Researcher: The starting design is a nanobody with this sequence: EVQLVESGGGVVQPGRSLRLSCAASGFTIRDDSMSWVRQAPGKGLEWIGDIFFRTFKVYNPSLKSLVTISRDDSTNTLYLQMNSLRAEDTAIYYCAKLEYPRFGGSGLWGKGTLVTVSS

Its target is a GCN5-related N-acetyltransferase from Rhodothermales: MTNERFHRRRRLVETMEHLAEVELPAQAKSDARYPVTEDHCFKRIAFDAAVGRKWDASVQRPFYRYATDEQLATAIDVLRSMREQPDRANALNRKSLSYRRSS

Computed backbone of the complex, before any changes:
């Protein structure tokens, strides 16, 4: 692992955390069309989408440490999609919850 | 440079199917997340669906049974298959590259392709 890749991954984690912990909760509190408002809910949605199932059945906790670079980048894309419109967050939340009904 | 060009629109009768294409240049569509949206006359933008890195897809629930997003890596092209078209599906259809946006938008958009559903 080069020093450059380490710093790139660190910036991805910071981006992911800012979207999930700051931007989306603030947006959801001002827009009742969002299905969730809490950072851990947005993380669940994004991580489940990035893995394609209940994420912590396949990826050891915490996600930012054990997810692949591709999964982390995908989680960021999912968070950005949810920031675009509440309809995207609603659809993604339903899909995340569907992975968890079978347990 | 980086460019998206939609095609395949036109006039189609109700009940028919139509496949739209989005040709990408300047980046590899396989390595990115992509979106389809549409805008009917006098309406706001309506999200159709996203395809994220690789093959993970999510659709607008109201359109889920009518649309399918796919891509062809060999031609670097994104597709939107639409079935059982209705007059309400008349719109300009856009593809978009999802990227880390500066202003909270979805990034690069094509110019759109017009679909008119009329008997």

How does the nanobody sit?

Modeller: It lies against a largely helical surface, mostly through CDR2. Numbering is sequential along each chain, not by an antibody scheme. Binder Phe52, Phe56 and Val58 cover a patch including target Ala49, Val78, Ala91 and Leu92. Binder Asp50 and Arg54 form salt bridges with target Arg88 and Glu70, respectively, while CDR3's Tyr100 rests against target Arg80. The structures and the effects of mutations all come from computational prediction, not measurement.

Researcher: In the first trial, tell me if mutating binder serine 33 to arginine and aspartate 50 to asparagine compromises binding.

Modeller: Yes, predicted binding is severely compromised, so the starting design remains the template. Ser33 in CDR1 hydrogen-bonds to target Asp77, and Asp50 engages target Ser81 and Arg88. The variant has no reliable pose. Asparagine removes the salt bridge's negative charge, and arginine may be too bulky, but either could be responsible.

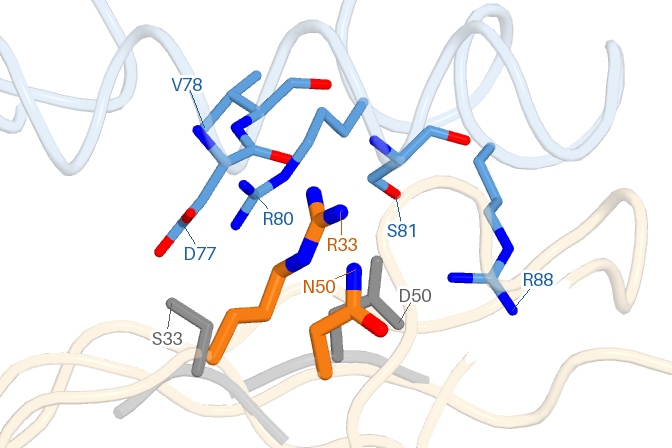
Serine 33 to arginine and aspartate 50 to asparagine, overlaid near target Asp77 and Arg88, with old side chains gray, new ones orange and target residues blue. Throughout, dashed lines are the polar contacts of just the one model drawn; the text follows the consensus of the predictions, so the two can differ.

Researcher: In what direction, if any, would arginine 54 to glycine with phenylalanine 103 to aspartate move binding?

Modeller: Upward, by prediction, and both enter the template. Gly54 gives up the bridge to target Glu70. In CDR3, where Phe103 has no steady contact, Asp103 forms salt bridges with target Arg80 and Arg83. Matching those positive charges plausibly outweighs the loss, although other contacts shift too.

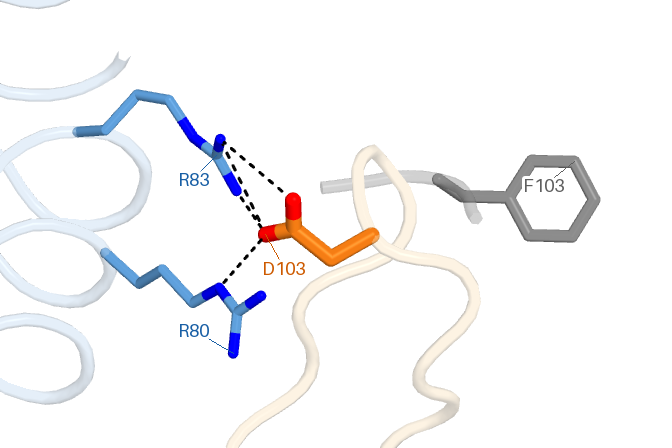
Phenylalanine 103 to aspartate, overlaid near target Arg80 and Arg83.

Researcher: Would lysine 57 to threonine, glutamate 99 to threonine and arginine 102 to glutamate tighten or loosen the grip?

Modeller: They are predicted to tighten it, and all three carry forward. Binder Arg102 pairs with target Glu84 but sits near the like-charged Arg83. Glu102 instead bridges to target Arg80 and Arg83, while binder Asp103 eases off Arg80. Thr57 keeps a backbone hydrogen bond to target Lys95, and Thr99 loses only a glancing contact with target Glu84. The charge reversal is the likeliest contributor, though it is not isolated.

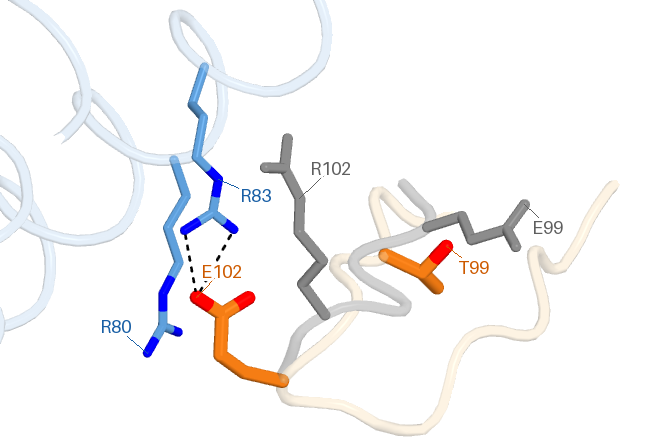
Arginine 102 to glutamate and glutamate 99 to threonine, overlaid near target Arg80 and Arg83.

Researcher: Are serine 33 to valine, phenylalanine 56 to threonine and proline 101 to threonine predicted to strengthen or weaken binding?

Modeller: They are predicted to weaken it greatly, so the template stays. Its Ser33 grazes target Asp77, its Phe56 lies against target Ala49, Leu92, Lys95 and Tyr99, and its Pro101 meets target Glu84. The variant cannot be placed confidently. Losing aromatic packing or proline's rigidity in CDR3 could explain that.

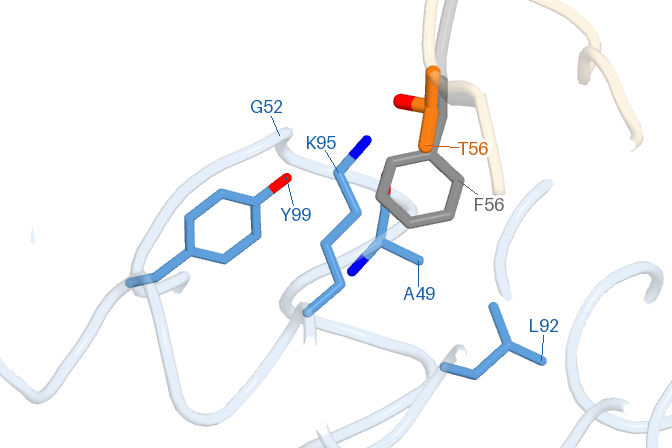
Phenylalanine 56 to threonine, overlaid near target Ala49, Leu92 and Lys95.

Researcher: State how serine 33 to valine with phenylalanine 53 to alanine alters the interaction.

Modeller: The modelled interaction is enhanced, and both join the template. Val33 packs against target Asp77, which serine only brushes. Ala53 in CDR2 gives up the ring's contact with target Glu70 and just reaches target Thr74. Valine may fill space better, and the ring seems dispensable, but their effects cannot be separated.

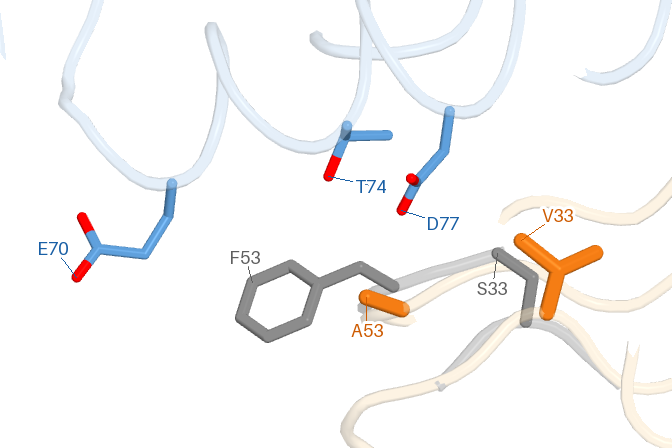
Phenylalanine 53 to alanine and serine 33 to valine, with target Glu70, Thr74 and Asp77.

Researcher: Is binding diminished with valine 58 to isoleucine and proline 101 to threonine?

Modeller: Yes, sharply diminished in the prediction, and neither is kept. Val58 sits against target Ala91 and Leu92, and Pro101 against target Glu84, but the variant has no dependable placement. Isoleucine might crowd the first site, or threonine might loosen CDR3.

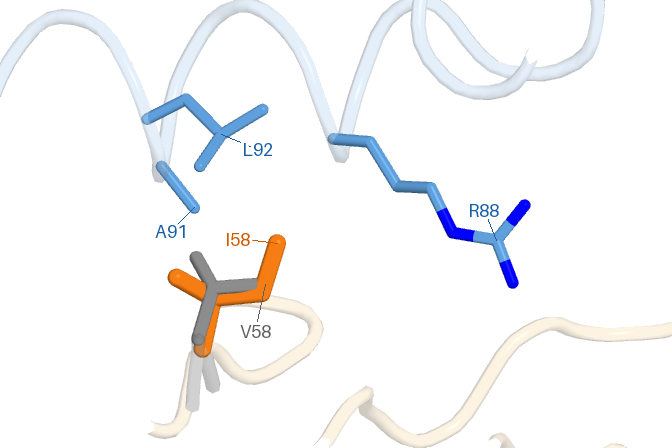
Valine 58 to isoleucine, with target Arg88, Ala91 and Leu92.

Researcher: Tell me if phenylalanine 56 to threonine with leucine 98 to valine compromises binding.

Modeller: No, predicted binding is about the same, and the template is unchanged. Thr56 loses target Leu92 but still meets Ala49 and Lys95, adding a hydrogen bond to Ala49's backbone that may offset the missing ring. Val98 in CDR3 loses a marginal contact with target Arg88.

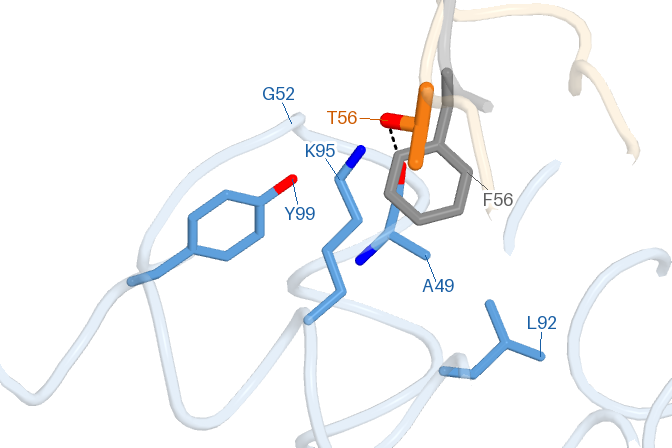
Phenylalanine 56 to threonine, with target Ala49, Leu92 and Lys95.

Researcher: Which way, if any, would phenylalanine 56 to threonine with proline 101 to threonine move binding?

Modeller: Far downward, as computed, so neither carries forward. No trustworthy pose emerges. Since Thr56 is tolerated in the previous trial, suspicion falls on losing Pro101, whose ring touches target Glu84 and may hold CDR3 in shape.

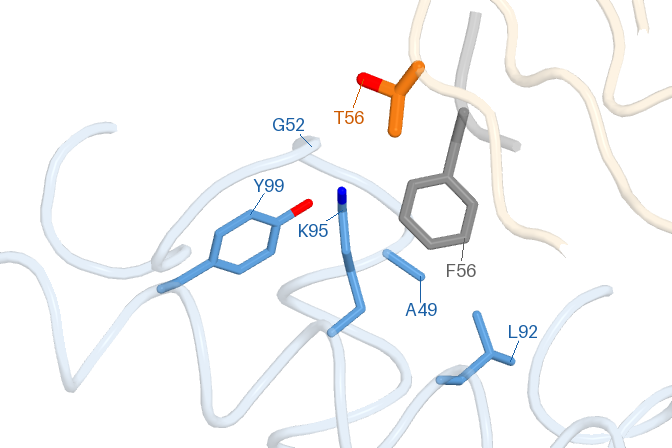
Phenylalanine 56 to threonine, beside target Ala49, Leu92 and Tyr99.

Researcher: Would valine 58 to isoleucine with glycine 105 to alanine tighten or loosen the grip?

Modeller: The predicted grip loosens greatly, and the template stands. Ile58 retains target Ala91 and Leu92 and also reaches Arg88, while CDR3 position 105 has no steady contact either way. The contacts don't explain the drop. Crowding at 58 or lost glycine flexibility are possibilities.

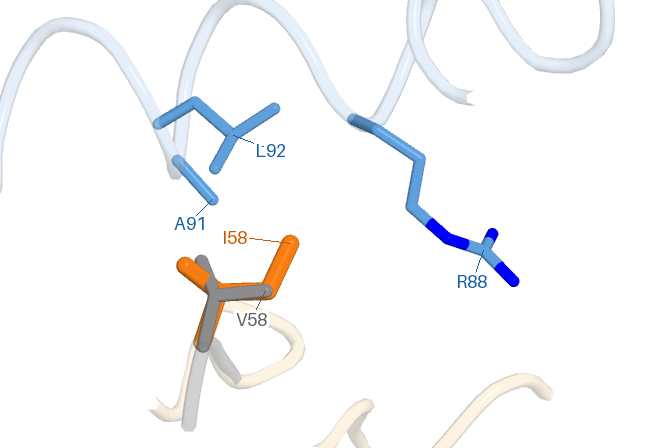
Valine 58 to isoleucine, beside target Arg88, Ala91 and Leu92.

Researcher: Is phenylalanine 56 to valine with proline 101 to threonine predicted to strengthen or weaken binding?

Modeller: It is predicted to weaken it severely, and both mutations are dropped. The pose is uncertain. Valine offers less surface than Phe56 to target Ala49, Leu92 and Lys95, but losing binder Pro101 is the recurring suspect.

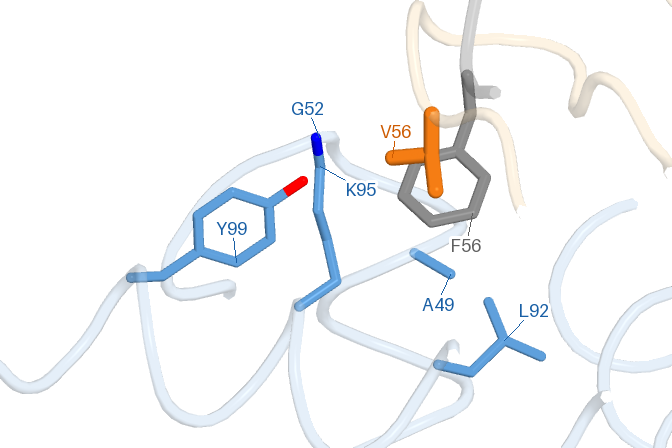
Phenylalanine 56 to valine, with target Ala49, Leu92 and Lys95.

Researcher: How do phenylalanine 56 to methionine and tyrosine 59 to phenylalanine alter the interaction?

Modeller: The computed interaction is diminished, so the template holds. Met56 keeps the ring's partners, target Ala49, Leu92 and Lys95, and binder residue 59 skims target Ala91 either way. Contacts appear at target Asp87 and Arg88, while binder Pro101 loses its packing against target Glu84. Flexible methionine may seat CDR2 less firmly, though the lost tyrosine hydroxyl could also matter.

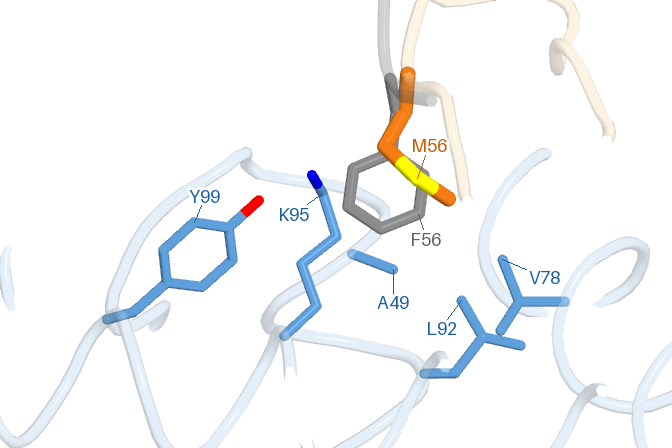
Phenylalanine 56 to methionine, with target Ala49, Leu92 and Lys95.

Researcher: Is binding diminished with threonine 57 to proline and tyrosine 100 to phenylalanine?

Modeller: Yes, predicted binding falls steeply, and neither is adopted. The variant lacks a reliable pose. Proline restricts the backbone and has no amide hydrogen, which could disrupt Thr57's bond to target Lys95. Phenylalanine removes Tyr100's hydroxyl, which may suit the charged surroundings of target Arg80 and Glu84.

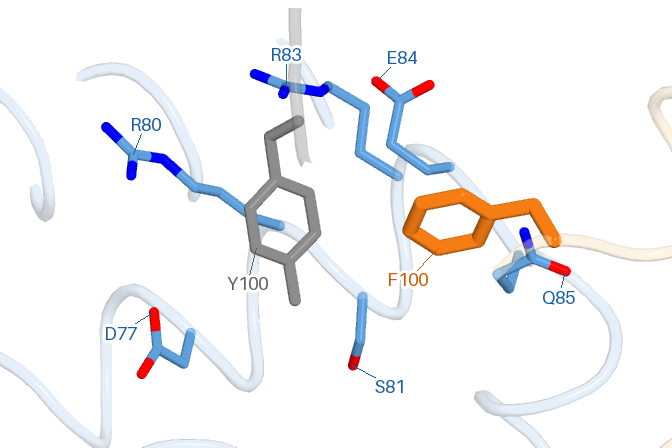
Tyrosine 100 to phenylalanine, overlaid near target Arg80 and Glu84.

Researcher: Tell me if valine 58 to isoleucine, serine 106 to threonine and glycine 107 to alanine compromise binding.

Modeller: Yes, modelled binding is badly compromised, leaving the template as it is. Binder Ser106 and Gly107 have no steady target contacts, and the variant cannot be placed with confidence. Added bulk could reshape CDR3, but isoleucine's recurrence in poor variants suggests a close fit between Val58 and target Ala91 and Leu92.

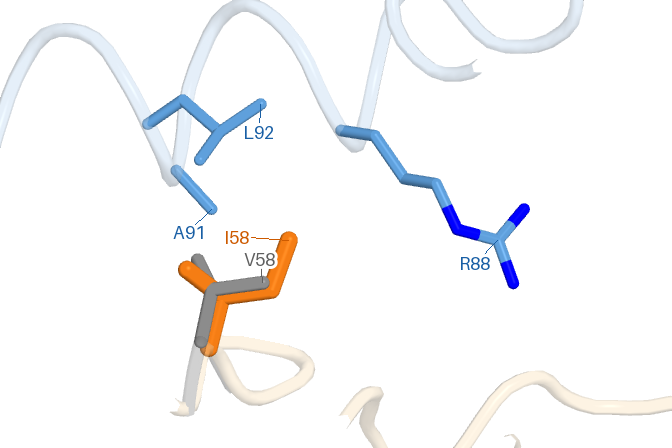
Valine 58 to isoleucine, near target Arg88, Ala91 and Leu92.

Researcher: In what direction, if any, would valine 58 to glycine with tyrosine 100 to glutamine move binding?

Modeller: Steeply downward, by prediction, and neither is retained. No convincing pose remains. Glycine removes the side chain facing target Ala91 and Leu92, and glutamine replaces the ring lying on target Arg80 and Glu84, so packing may suffer at both sites.

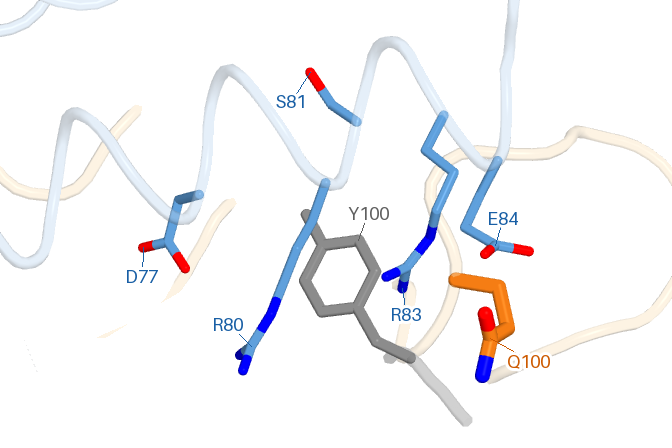
Tyrosine 100 to glutamine, overlaid near target Arg80 and Glu84.

Researcher: Would phenylalanine 56 to valine, aspartate 103 to tyrosine and glycine 107 to alanine tighten or loosen the grip?

Modeller: They are expected to loosen it greatly, so the template stays. Val56 keeps target Ala49 but loses Leu92 and Lys95. Binder position 103 trades a faint contact with target Arg80 for one with Arg83, and Ala107, like the glycine, makes no steady contact. Binder Glu102 also loses its bridge to target Arg83. Thinner packing and poorer charge matching may both contribute.

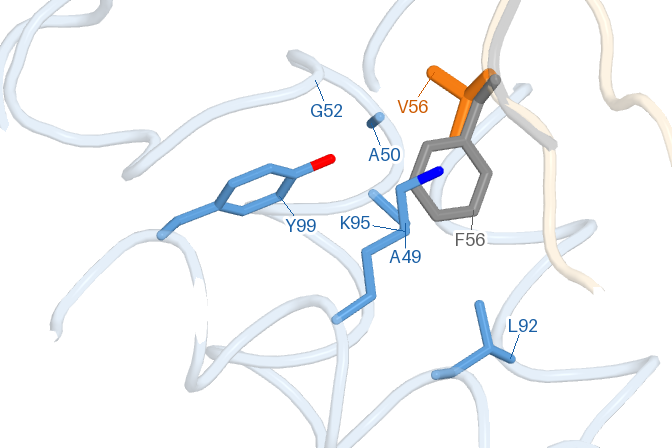
Phenylalanine 56 to valine, beside target Ala49, Leu92 and Lys95.

Researcher: Is aspartate 50 to tyrosine with tyrosine 100 to alanine predicted to strengthen or weaken binding?

Modeller: It is predicted to weaken it drastically, and neither is kept. The placement is unreliable. Tyrosine cannot replace Asp50's salt bridge to target Arg88, and alanine is probably too short to cover target Arg80 and Glu84.

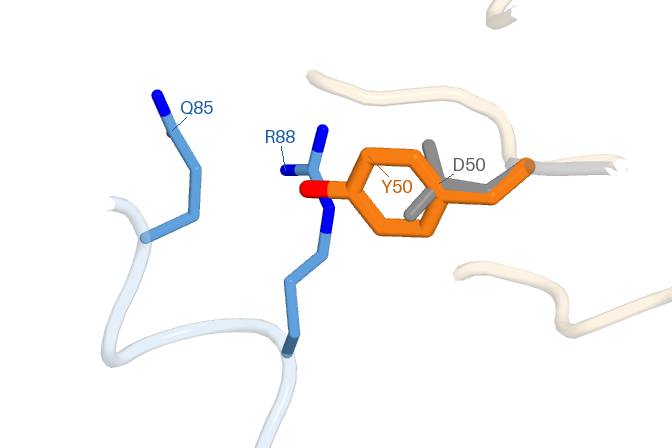
Aspartate 50 to tyrosine, overlaid near target Gln85 and Arg88.

Researcher: State how phenylalanine 56 to isoleucine, proline 101 to histidine and glutamate 102 to tryptophan alter the interaction.

Modeller: The predicted interaction is greatly diminished, and the template stands. Without a credible pose, the cause is uncertain. The variant lacks the ring against target Leu92, the proline against target Glu84 and the charge pairing with target Arg80 and Arg83.

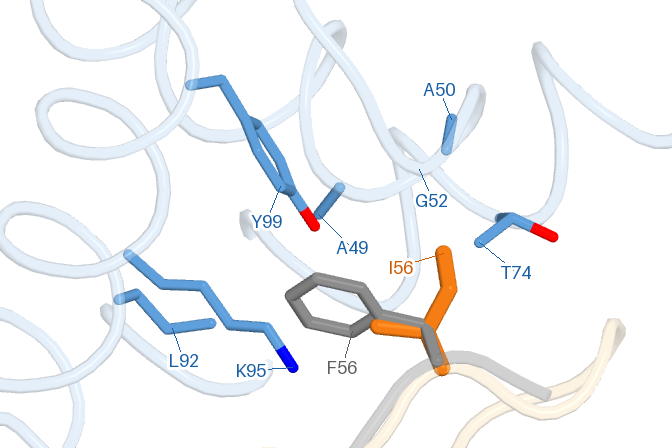
Phenylalanine 56 to isoleucine, overlaid near target Ala49, Leu92 and Lys95.

Researcher: Which design is best overall?

Modeller: The template from the fifth trial, predicted to bind far better than the start. It carries Val33, Ala53, Gly54, Thr57, Thr99, Glu102 and Asp103: EVQLVESGGGVVQPGRSLRLSCAASGFTIRDDVMSWVRQAPGKGLEWIGDIFAGTFTVYNPSLKSLVTISRDDSTNTLYLQMNSLRAEDTAIYYCAKLTYPEDGGSGLWGKGTLVTVSS

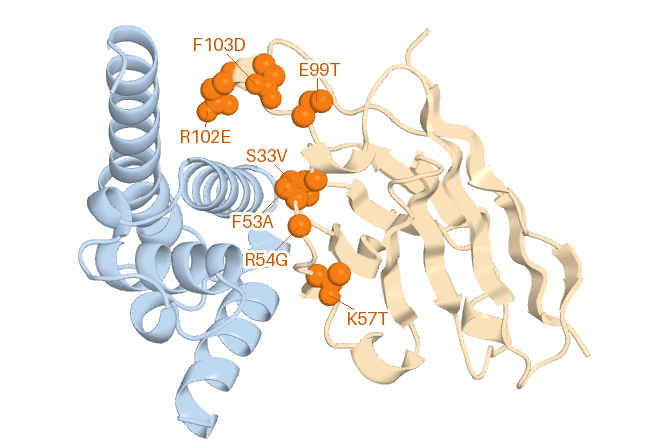
The final complex, with the target pale blue, the binder pale orange and side chains differing from the start as orange spheres.

Researcher: What does this target want from a binder?

Modeller: The predictions favor acidic side chains facing its arginines: binder Asp50 at target Arg88, and binder Glu102, with Asp103 nearby, at target Arg80 and Arg83. They also favor aromatic packing from binder Trp47, Phe52 and Tyr100, compact valines at 33 and 58, proline at 101, and a backbone hydrogen bond from 57 to target Lys95. Binder position 56 suits phenylalanine, though threonine can be tolerated.

They argue against replacing the binder's Pro101 or Tyr100, resizing Val58, removing those acids or adding bulk at Gly105 and Gly107. Because the mutations come in combinations, each of these preferences remains an inference.